The starting design is a helical minibinder of 67 residues, set against a DUF1896 family protein from an unclassified Dysgonomonas.

Target sequence: MIFQTIIIKVMAKGKKRELSYFRAALLDFLQEYHPLLAVNSRLVEMRAQAAEDIFHTLIHEGKDHYTAHSIALAELYAGLEFSLYYLIHDIICQDRTIPAVKRRVLSAKLLPVCDPILDKYSDTDFYEDEFGFRMMEAEIKSMIKDYLKTNGI

Starting binder sequence: MLFFDRFFRRALAELPSSAVDVFLNRLHKSGGDGITEEQVERIARRMLPDEHRERVLEVFREVRRAR

Predicted structure:
């Protein structure tokens, strides 16, 4: 009993101490750009492990550390470049009637309200299709306005 | 885009390196060596805080001029 409990604690502690650079970097990025994803420990661990595996594979193939690191980071952040949360927060920050202390909480509340709008734009590249981005942005602004009218700040 | 990267990292030193990595990666995907000022402005507006956006554009213009 006691020995098994100690072994389990050592194994769990070993897993907790296995903090990769990629896990820390991803958490730092998600906390600012995707805060609702930042609390998904499984997502963070899976992405960090995948980036770690890519890095070590490239090193084994003879790539230099800089190249391997750059490629692993690109895979770490794949699909996360656009942030609806960041867009909402930017819109909220332009509204002078909203106190600064409430902006992040309100932006997080608005994220699931606005997220269904993106379904119309699943095939749109928001960095290459300016018109598509502006259409999406206009819908987001309209939804925020309606939400605040109904629910308040 | 290696030439711009070190200048952008210096200009954006106050940001987390993860945010700068994602920004630079998008710049590389969008235009690489041929990226335009319009593309840089658009990407910076959408990914960077307001106080850093004009600094990035000034750095881009200076680096382009020096080349």
């Amino acid at each position: 009993m006691i020995f098994q409990t100690i072994i389990i604690k050592v194994m769990a502690k070993g897993k907790k101490r296995e903090l990769s650079y990629f896990r820390a970097a991803l958490l730092d990025f998600l906390q600012e750009y995707h805060p609702l994803l930042a609390v998904n420990s499984r997502l963070v661990e899976m992405r960090a492990q995948a980036a770690e595996d890519i890095f070590h594979t490239l090193i084994h193939e003879g790539k230099d550390h800089y190249t391997a690191h750059s490629i692993a980071l690109a895979e770490l952040y794949a699909g996360l470049e656009f942030s609806l949360y960041y867009l909402i927060h930017d819109i909220i920050c332009q509204d002078r009637t909203i106190p600064a202390v409430k902006r992040r909480v309100l932006s997080a509340k608005l994220l699931p309200v606005c997220d269904p709008i993106l379904d119309k734009y699943s095939d749109t590249d928001f960095y290459e299709d300016e018109f598509g981005f502006r259409m999406m942005e206009a819908e987001i602004k309209s939804m925020i306005k309606d939400y605040l009218k109904t629910n308040g700040i | 885009m290696l030439f711009f990267d070190r200048f952008f990292r210096r200009a954006l030193a106050e940001l987390p390196s993860s945010a700068v990595d994602v920004f630079l990666n998008r710049l590389h995907k969008s235009g690489g060596d041929g990226i335009t000022e319009e593309q840089v402005e658009r990407i910076a507006r959408r990914m960077l805080p307001d106080e850093h956006r004009e600094r990035v554009l000034e750095v881009f213009r200076e680096v382009r001029r020096a080349r």

All structures and outcomes here are computed rather than measured, so real binding may differ.

The binder sits on the target mainly through its second and third helices. Helix 2 lies across the target's F29, Y33, L73 and Y77 and reaches its acidic E81 and E128, while helix 3 meets the target's stretch from F126 to F133. Each candidate is made from the best design so far, called the parent, and compared with it.

Q: What does F8R do in the binder's first helix?

A: Predicted affinity is about the same. Neither the phenylalanine nor the arginine keeps a lasting contact with the target, and the edit is not kept.

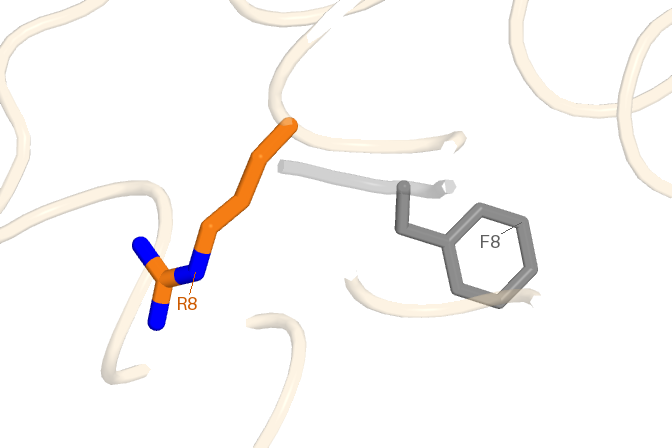
F8R, with no target residue close enough to draw; close-ups show the old side chain in gray, the new one in orange and any target residues in blue. Here and below, any dashes link polar atoms that lie close in one sampled model; the text goes by what most predictions agree on, which may be fewer bonds.

Q: How about R6E, a charge reversal in the same helix?

A: The modelled interface holds level. Position 6 stays out of steady contact with either charge. Elsewhere, binder R26 stops packing against target E81, at no evident cost. The parent stays.

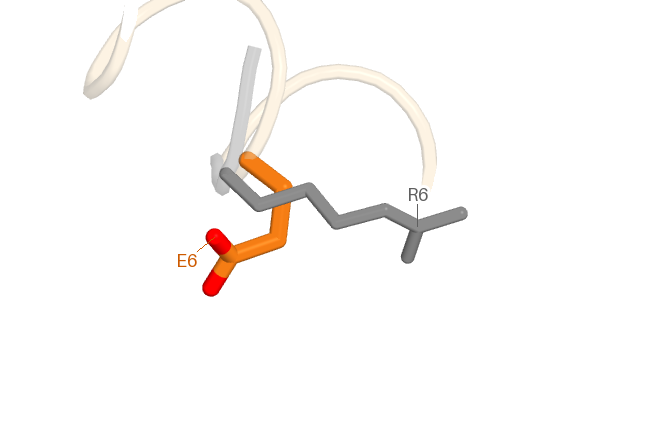
R6E, with no target residue near enough to show.

Q: What happens with S18L+R26A+R46L, all changes to nonpolar side chains?

A: Predicted affinity falls. In helix 2, L18 trades serine's hydrogen bond to target D28 for broader packing, against target L26, F29, L73, L76 and Y77. Binder A26 and L46 still touch target Y127, but the arginines' salt bridges to target E81, E128 and E130 are gone. The lost charge pairing may outweigh the added packing, though no single edit can be blamed. All are dropped.

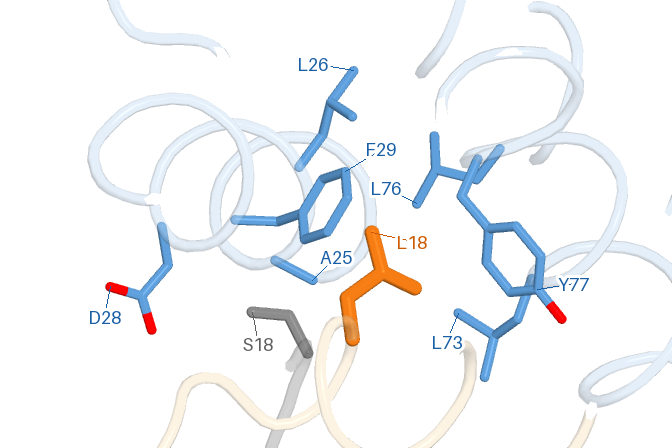
S18L among target residues including D28, F29, L73 and Y77.

Q: And R26T on its own, in helix 2?

A: This edit is expected to reduce affinity. Threonine keeps contact with target Y127 but gives up the salt bridges to target E81 and E128, and binder N25 loses its hydrogen bond to E81. A short, neutral side chain seems a poor match for these acidic loops, and R26 stays.

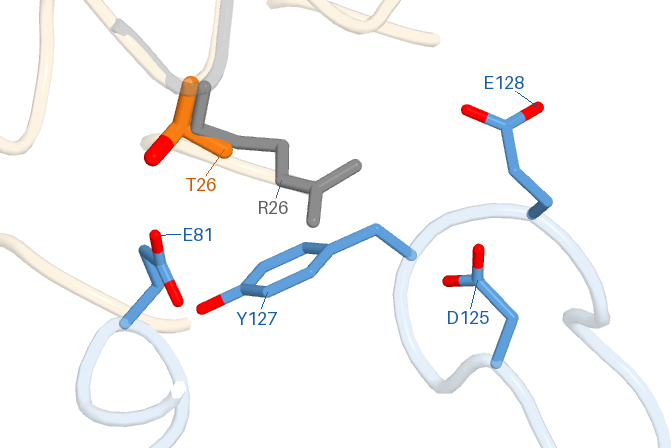
R26T beside target E81, D125, Y127 and E128.

Q: What follows from S18A, which removes a hydroxyl group?

A: The modelled interface deteriorates. Serine hydrogen-bonds to target D28 and touches F29, whereas alanine rests against target A25, F29 and Y77. The packing of this small methyl group apparently does not repay the lost contact with D28, so the parent is retained.

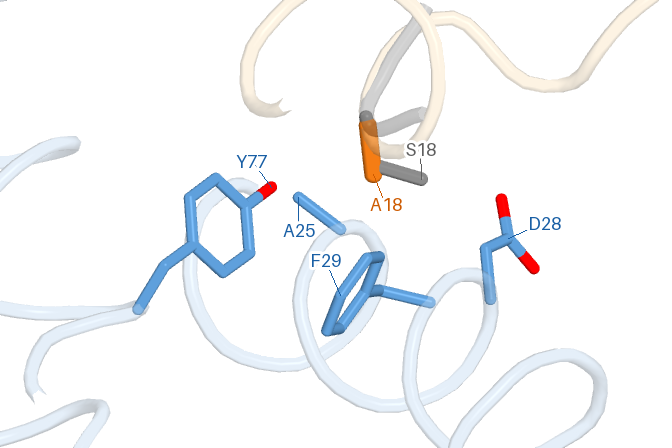
S18A with target A25, D28, F29 and Y77.

Q: How does R46H fare in helix 3?

A: Predicted affinity falls sharply. Histidine still lies against target Y127 and F133, but it makes neither the hydrogen bond to the backbone of target F126 nor the salt bridge to E130. Being shorter and mostly uncharged, it probably cannot do the polar work of arginine's tip. The candidate is set aside.

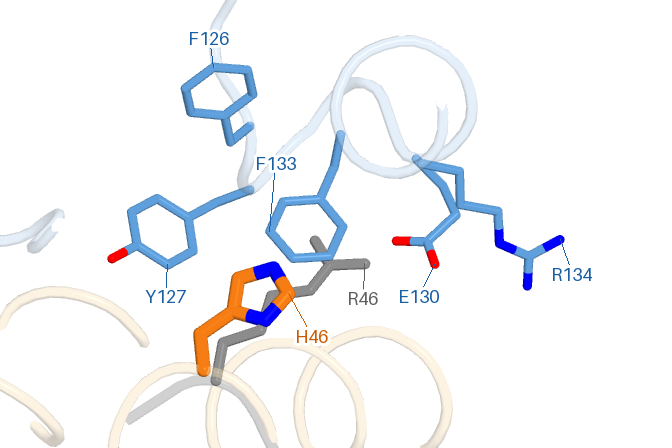
R46H near target F126, Y127, E130, F133 and R134.

Q: What about R26K, one positive side chain for another?

A: Predicted affinity drops steeply. The binder can no longer be placed reliably, so there are no new contacts to read. Arginine's broad guanidinium group may span target E81 and E128 in a way that lysine's amine cannot, suggesting that charge alone is not enough. The parent keeps its arginine.

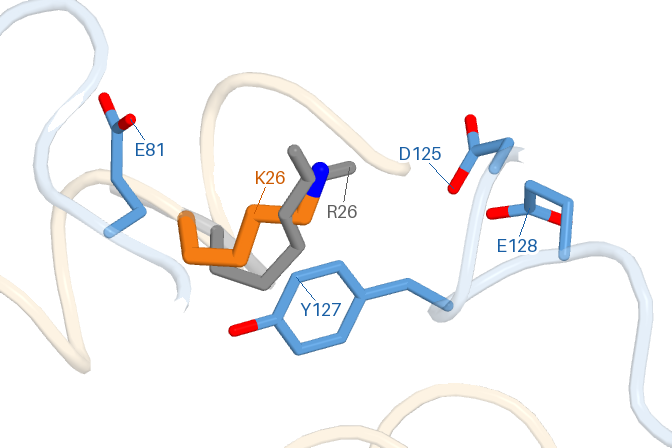
R26K with target E81, D125, Y127 and E128.

Q: What is the effect of M47F in helix 3?

A: It is expected to reduce affinity. The backbone hydrogen bond to target Y33 survives, but the ring settles against target F29 and Y33, whereas methionine lies against E81 and Y127. The flexible chain likely fits this spot better than a rigid ring, and M47 remains.

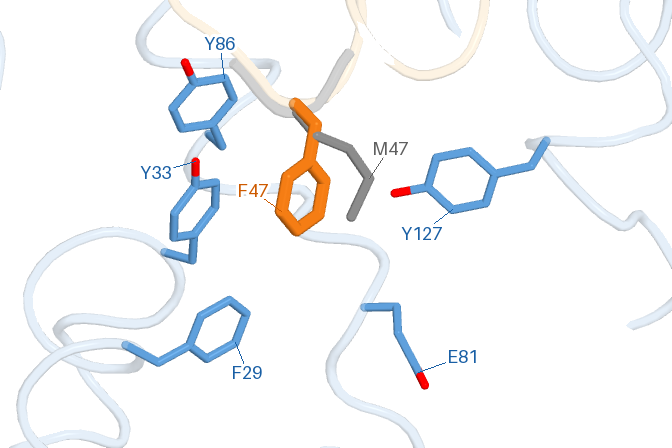
M47F among target F29, Y33, E81, Y86 and Y127.

Q: Where does S18N+Q39F+R46L lead?

A: The modelled interface deteriorates badly, with no dependable binding position. In the parent, S18 bonds to target D28, Q39 in helix 3 only grazes target E128, and R46 holds target F126 and E130. Losing R46 is a plausible cause given R46H, but the edits cannot be separated. None is kept.

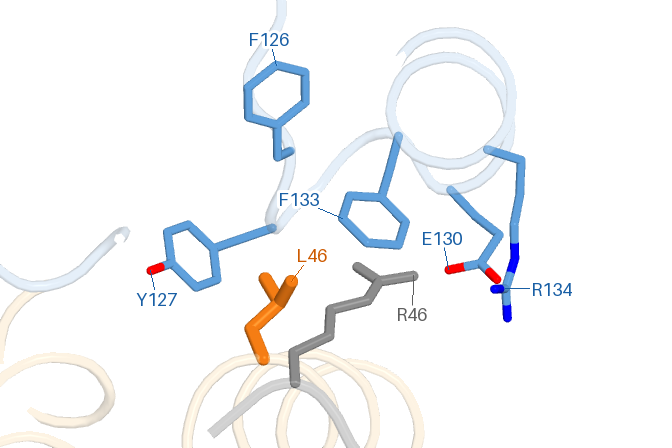
R46L beside target F126, Y127, E130, F133 and R134.

Q: What does S18D+R26Q+R42K do?

A: Predicted affinity falls, and the binder sits differently. D18 pairs with target K63 instead of bonding to D28. Q26 touches target A74 and hydrogen-bonds to E81, without arginine's salt bridges. In helix 3, position 42 leaves target Y127 and E130 to pair with E32. Since the whole arrangement moves, the loss cannot be traced to one edit. The parent stands.

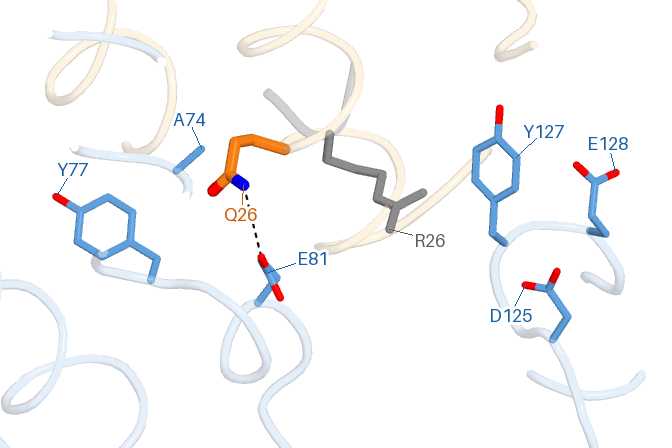
R26Q with target A74, Y77, E81, D125, Y127 and E128.

Q: How does M47Y compare with the parent?

A: It is expected to reduce affinity greatly, and the binder finds no trustworthy placement. No new contacts can explain this, but together with M47F it suggests that aromatic bulk is ill suited to methionine's place beside target E81 and Y127. The edit is discarded.

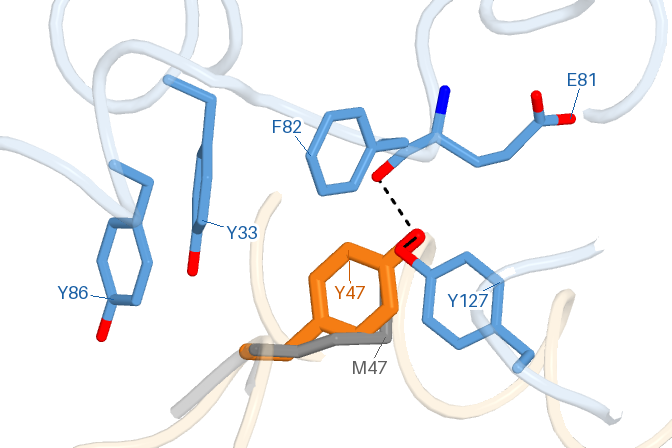
M47Y near target Y33, E81, F82, Y86 and Y127.

Q: What happens with S18P in helix 2?

A: Predicted affinity rises sharply. Proline gives up the hydrogen bond to target D28, but its ring nestles against that residue and target F29, E32 and Y33. Elsewhere, binder M1 reaches target Y66, binder A19 meets target F29, and binder R26 adds a salt bridge to target D125, although binder N25 loses its bond to target E81. The compact ring probably suits this partly aromatic surface, and its rigidity may steady the early part of the helix. This candidate becomes the parent.

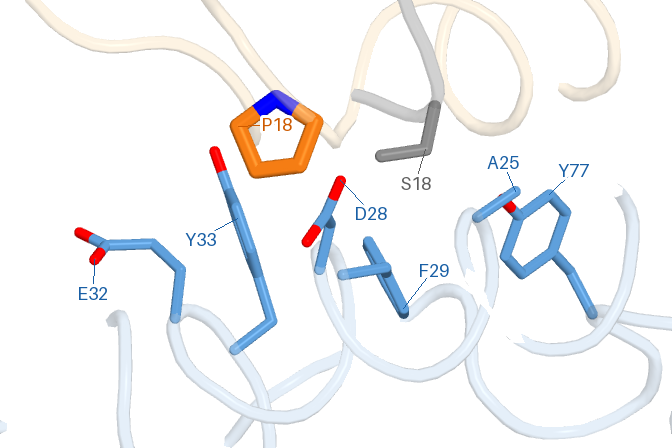
S18P among target A25, D28, F29, E32, Y33 and Y77.

Q: On this parent, what does E14Y do in helix 1?

A: The modelled interface deteriorates severely. Neither glutamate nor tyrosine touches the target consistently, so the contacts do not explain the result. E14 stays.

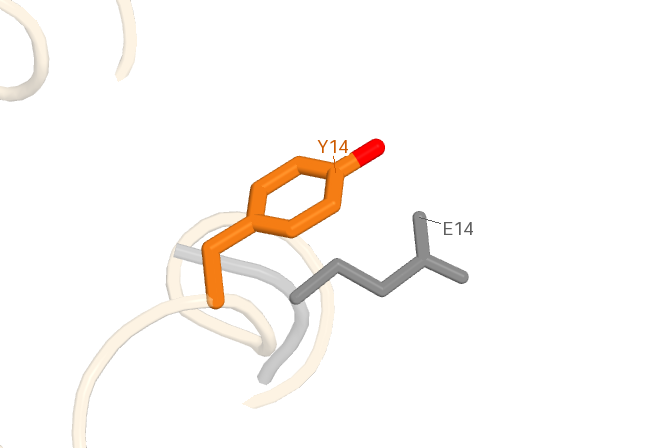
E14Y, with the old binder laid onto the new pose and no target residue close enough to draw.

Q: What comes of D5T+R26K+L48Q?

A: Predicted affinity falls a long way, and the binder's placement becomes uncertain. In the parent, D5 in helix 1 only brushes target Y66, and the loop residue L48 skims target Y33 and Y86, while R26 pairs with target E81, D125 and E128. R26K is the natural suspect from its earlier result, though the other edits may contribute. All are dropped.

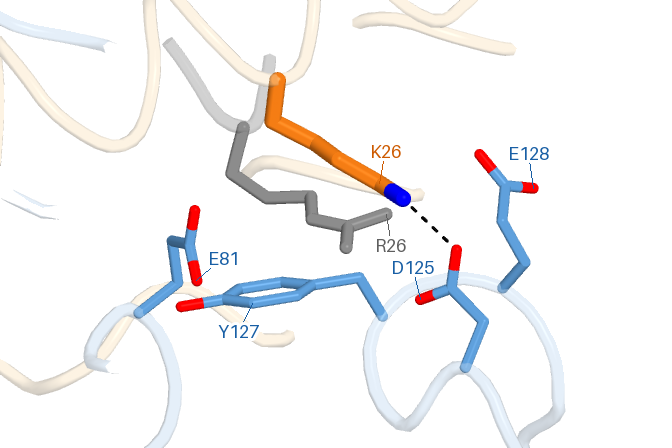
R26K alongside target E81, D125, Y127 and E128.

Q: And R6L in helix 1?

A: Predicted affinity is essentially unchanged. Leucine, like arginine, has no settled target contact here. Some packing shifts elsewhere, with binder F8 replacing M1 against target Y66 and binder P18 exchanging target E32 for A25. The parent is kept.

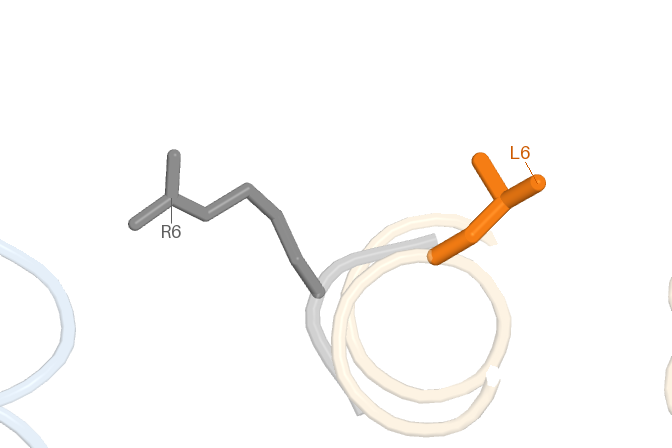
R6L, with the old binder overlaid on the new pose and no target residue near enough to show.

Q: What does F8R+N25L+K29R do across helices 1 and 2?

A: The modelled interface improves. Unlike the parent's F8, R8 lies against target Y66 and hydrogen-bonds to it. Binder N25 touches only target A74, whereas L25 also covers L73 and Y77, a largely nonpolar patch that plausibly suits leucine. R29 keeps lysine's salt bridge to target E81. F8R alone makes little difference on the starting design, but no edit is isolated on this parent, so the credit goes to the set, which is carried forward.

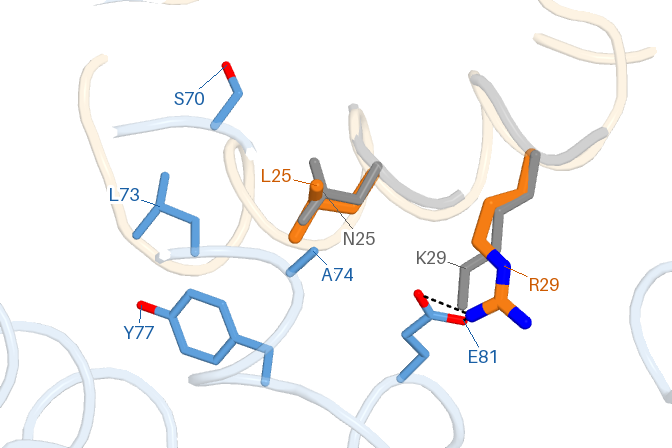
N25L and K29R with target S70, L73, A74, Y77 and E81.

The best design overall is F8R+S18P+N25L+K29R, with a confidently modelled interface and predicted affinity far above that of the start.

Final binder sequence: MLFFDRFRRRALAELPSPAVDVFLLRLHRSGGDGITEEQVERIARRMLPDEHRERVLEVFREVRRAR

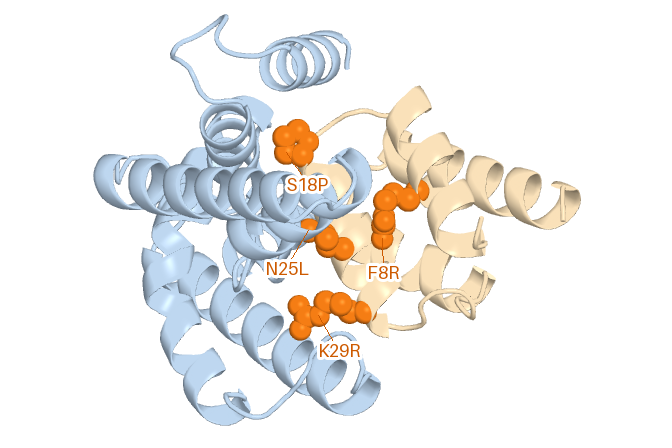
The whole final complex, with the target in pale blue, the binder in pale orange and the side chains that differ from the start as orange spheres.

Against this target, the predictions favor a binder that combines nonpolar packing with well-placed arginines. Along helix 2, they favor proline at 18 against target A25, D28 and F29, with nonpolar A19, V22 and L25 covering target F29, Y33, L73, A74 and Y77. Facing the acidic region, they favor arginine at 26, paired with target E81, D125 and E128, and arginine at 46, holding target E130 and the backbone of F126. Flexible methionine suits position 47, beside target E81 and Y127. A positive residue at 29 meets target E81 and arginine at 8 reaches target Y66, although R8, L25 and R29 are supported only as a group.

The predictions argue against replacing binder R26, even with lysine, shortening R46, putting an aromatic ring at 47 or trimming position 18 to alanine. Binder position 6 tolerates the changes tried, but E14Y shows that a residue with no steady target contact is not always free to change.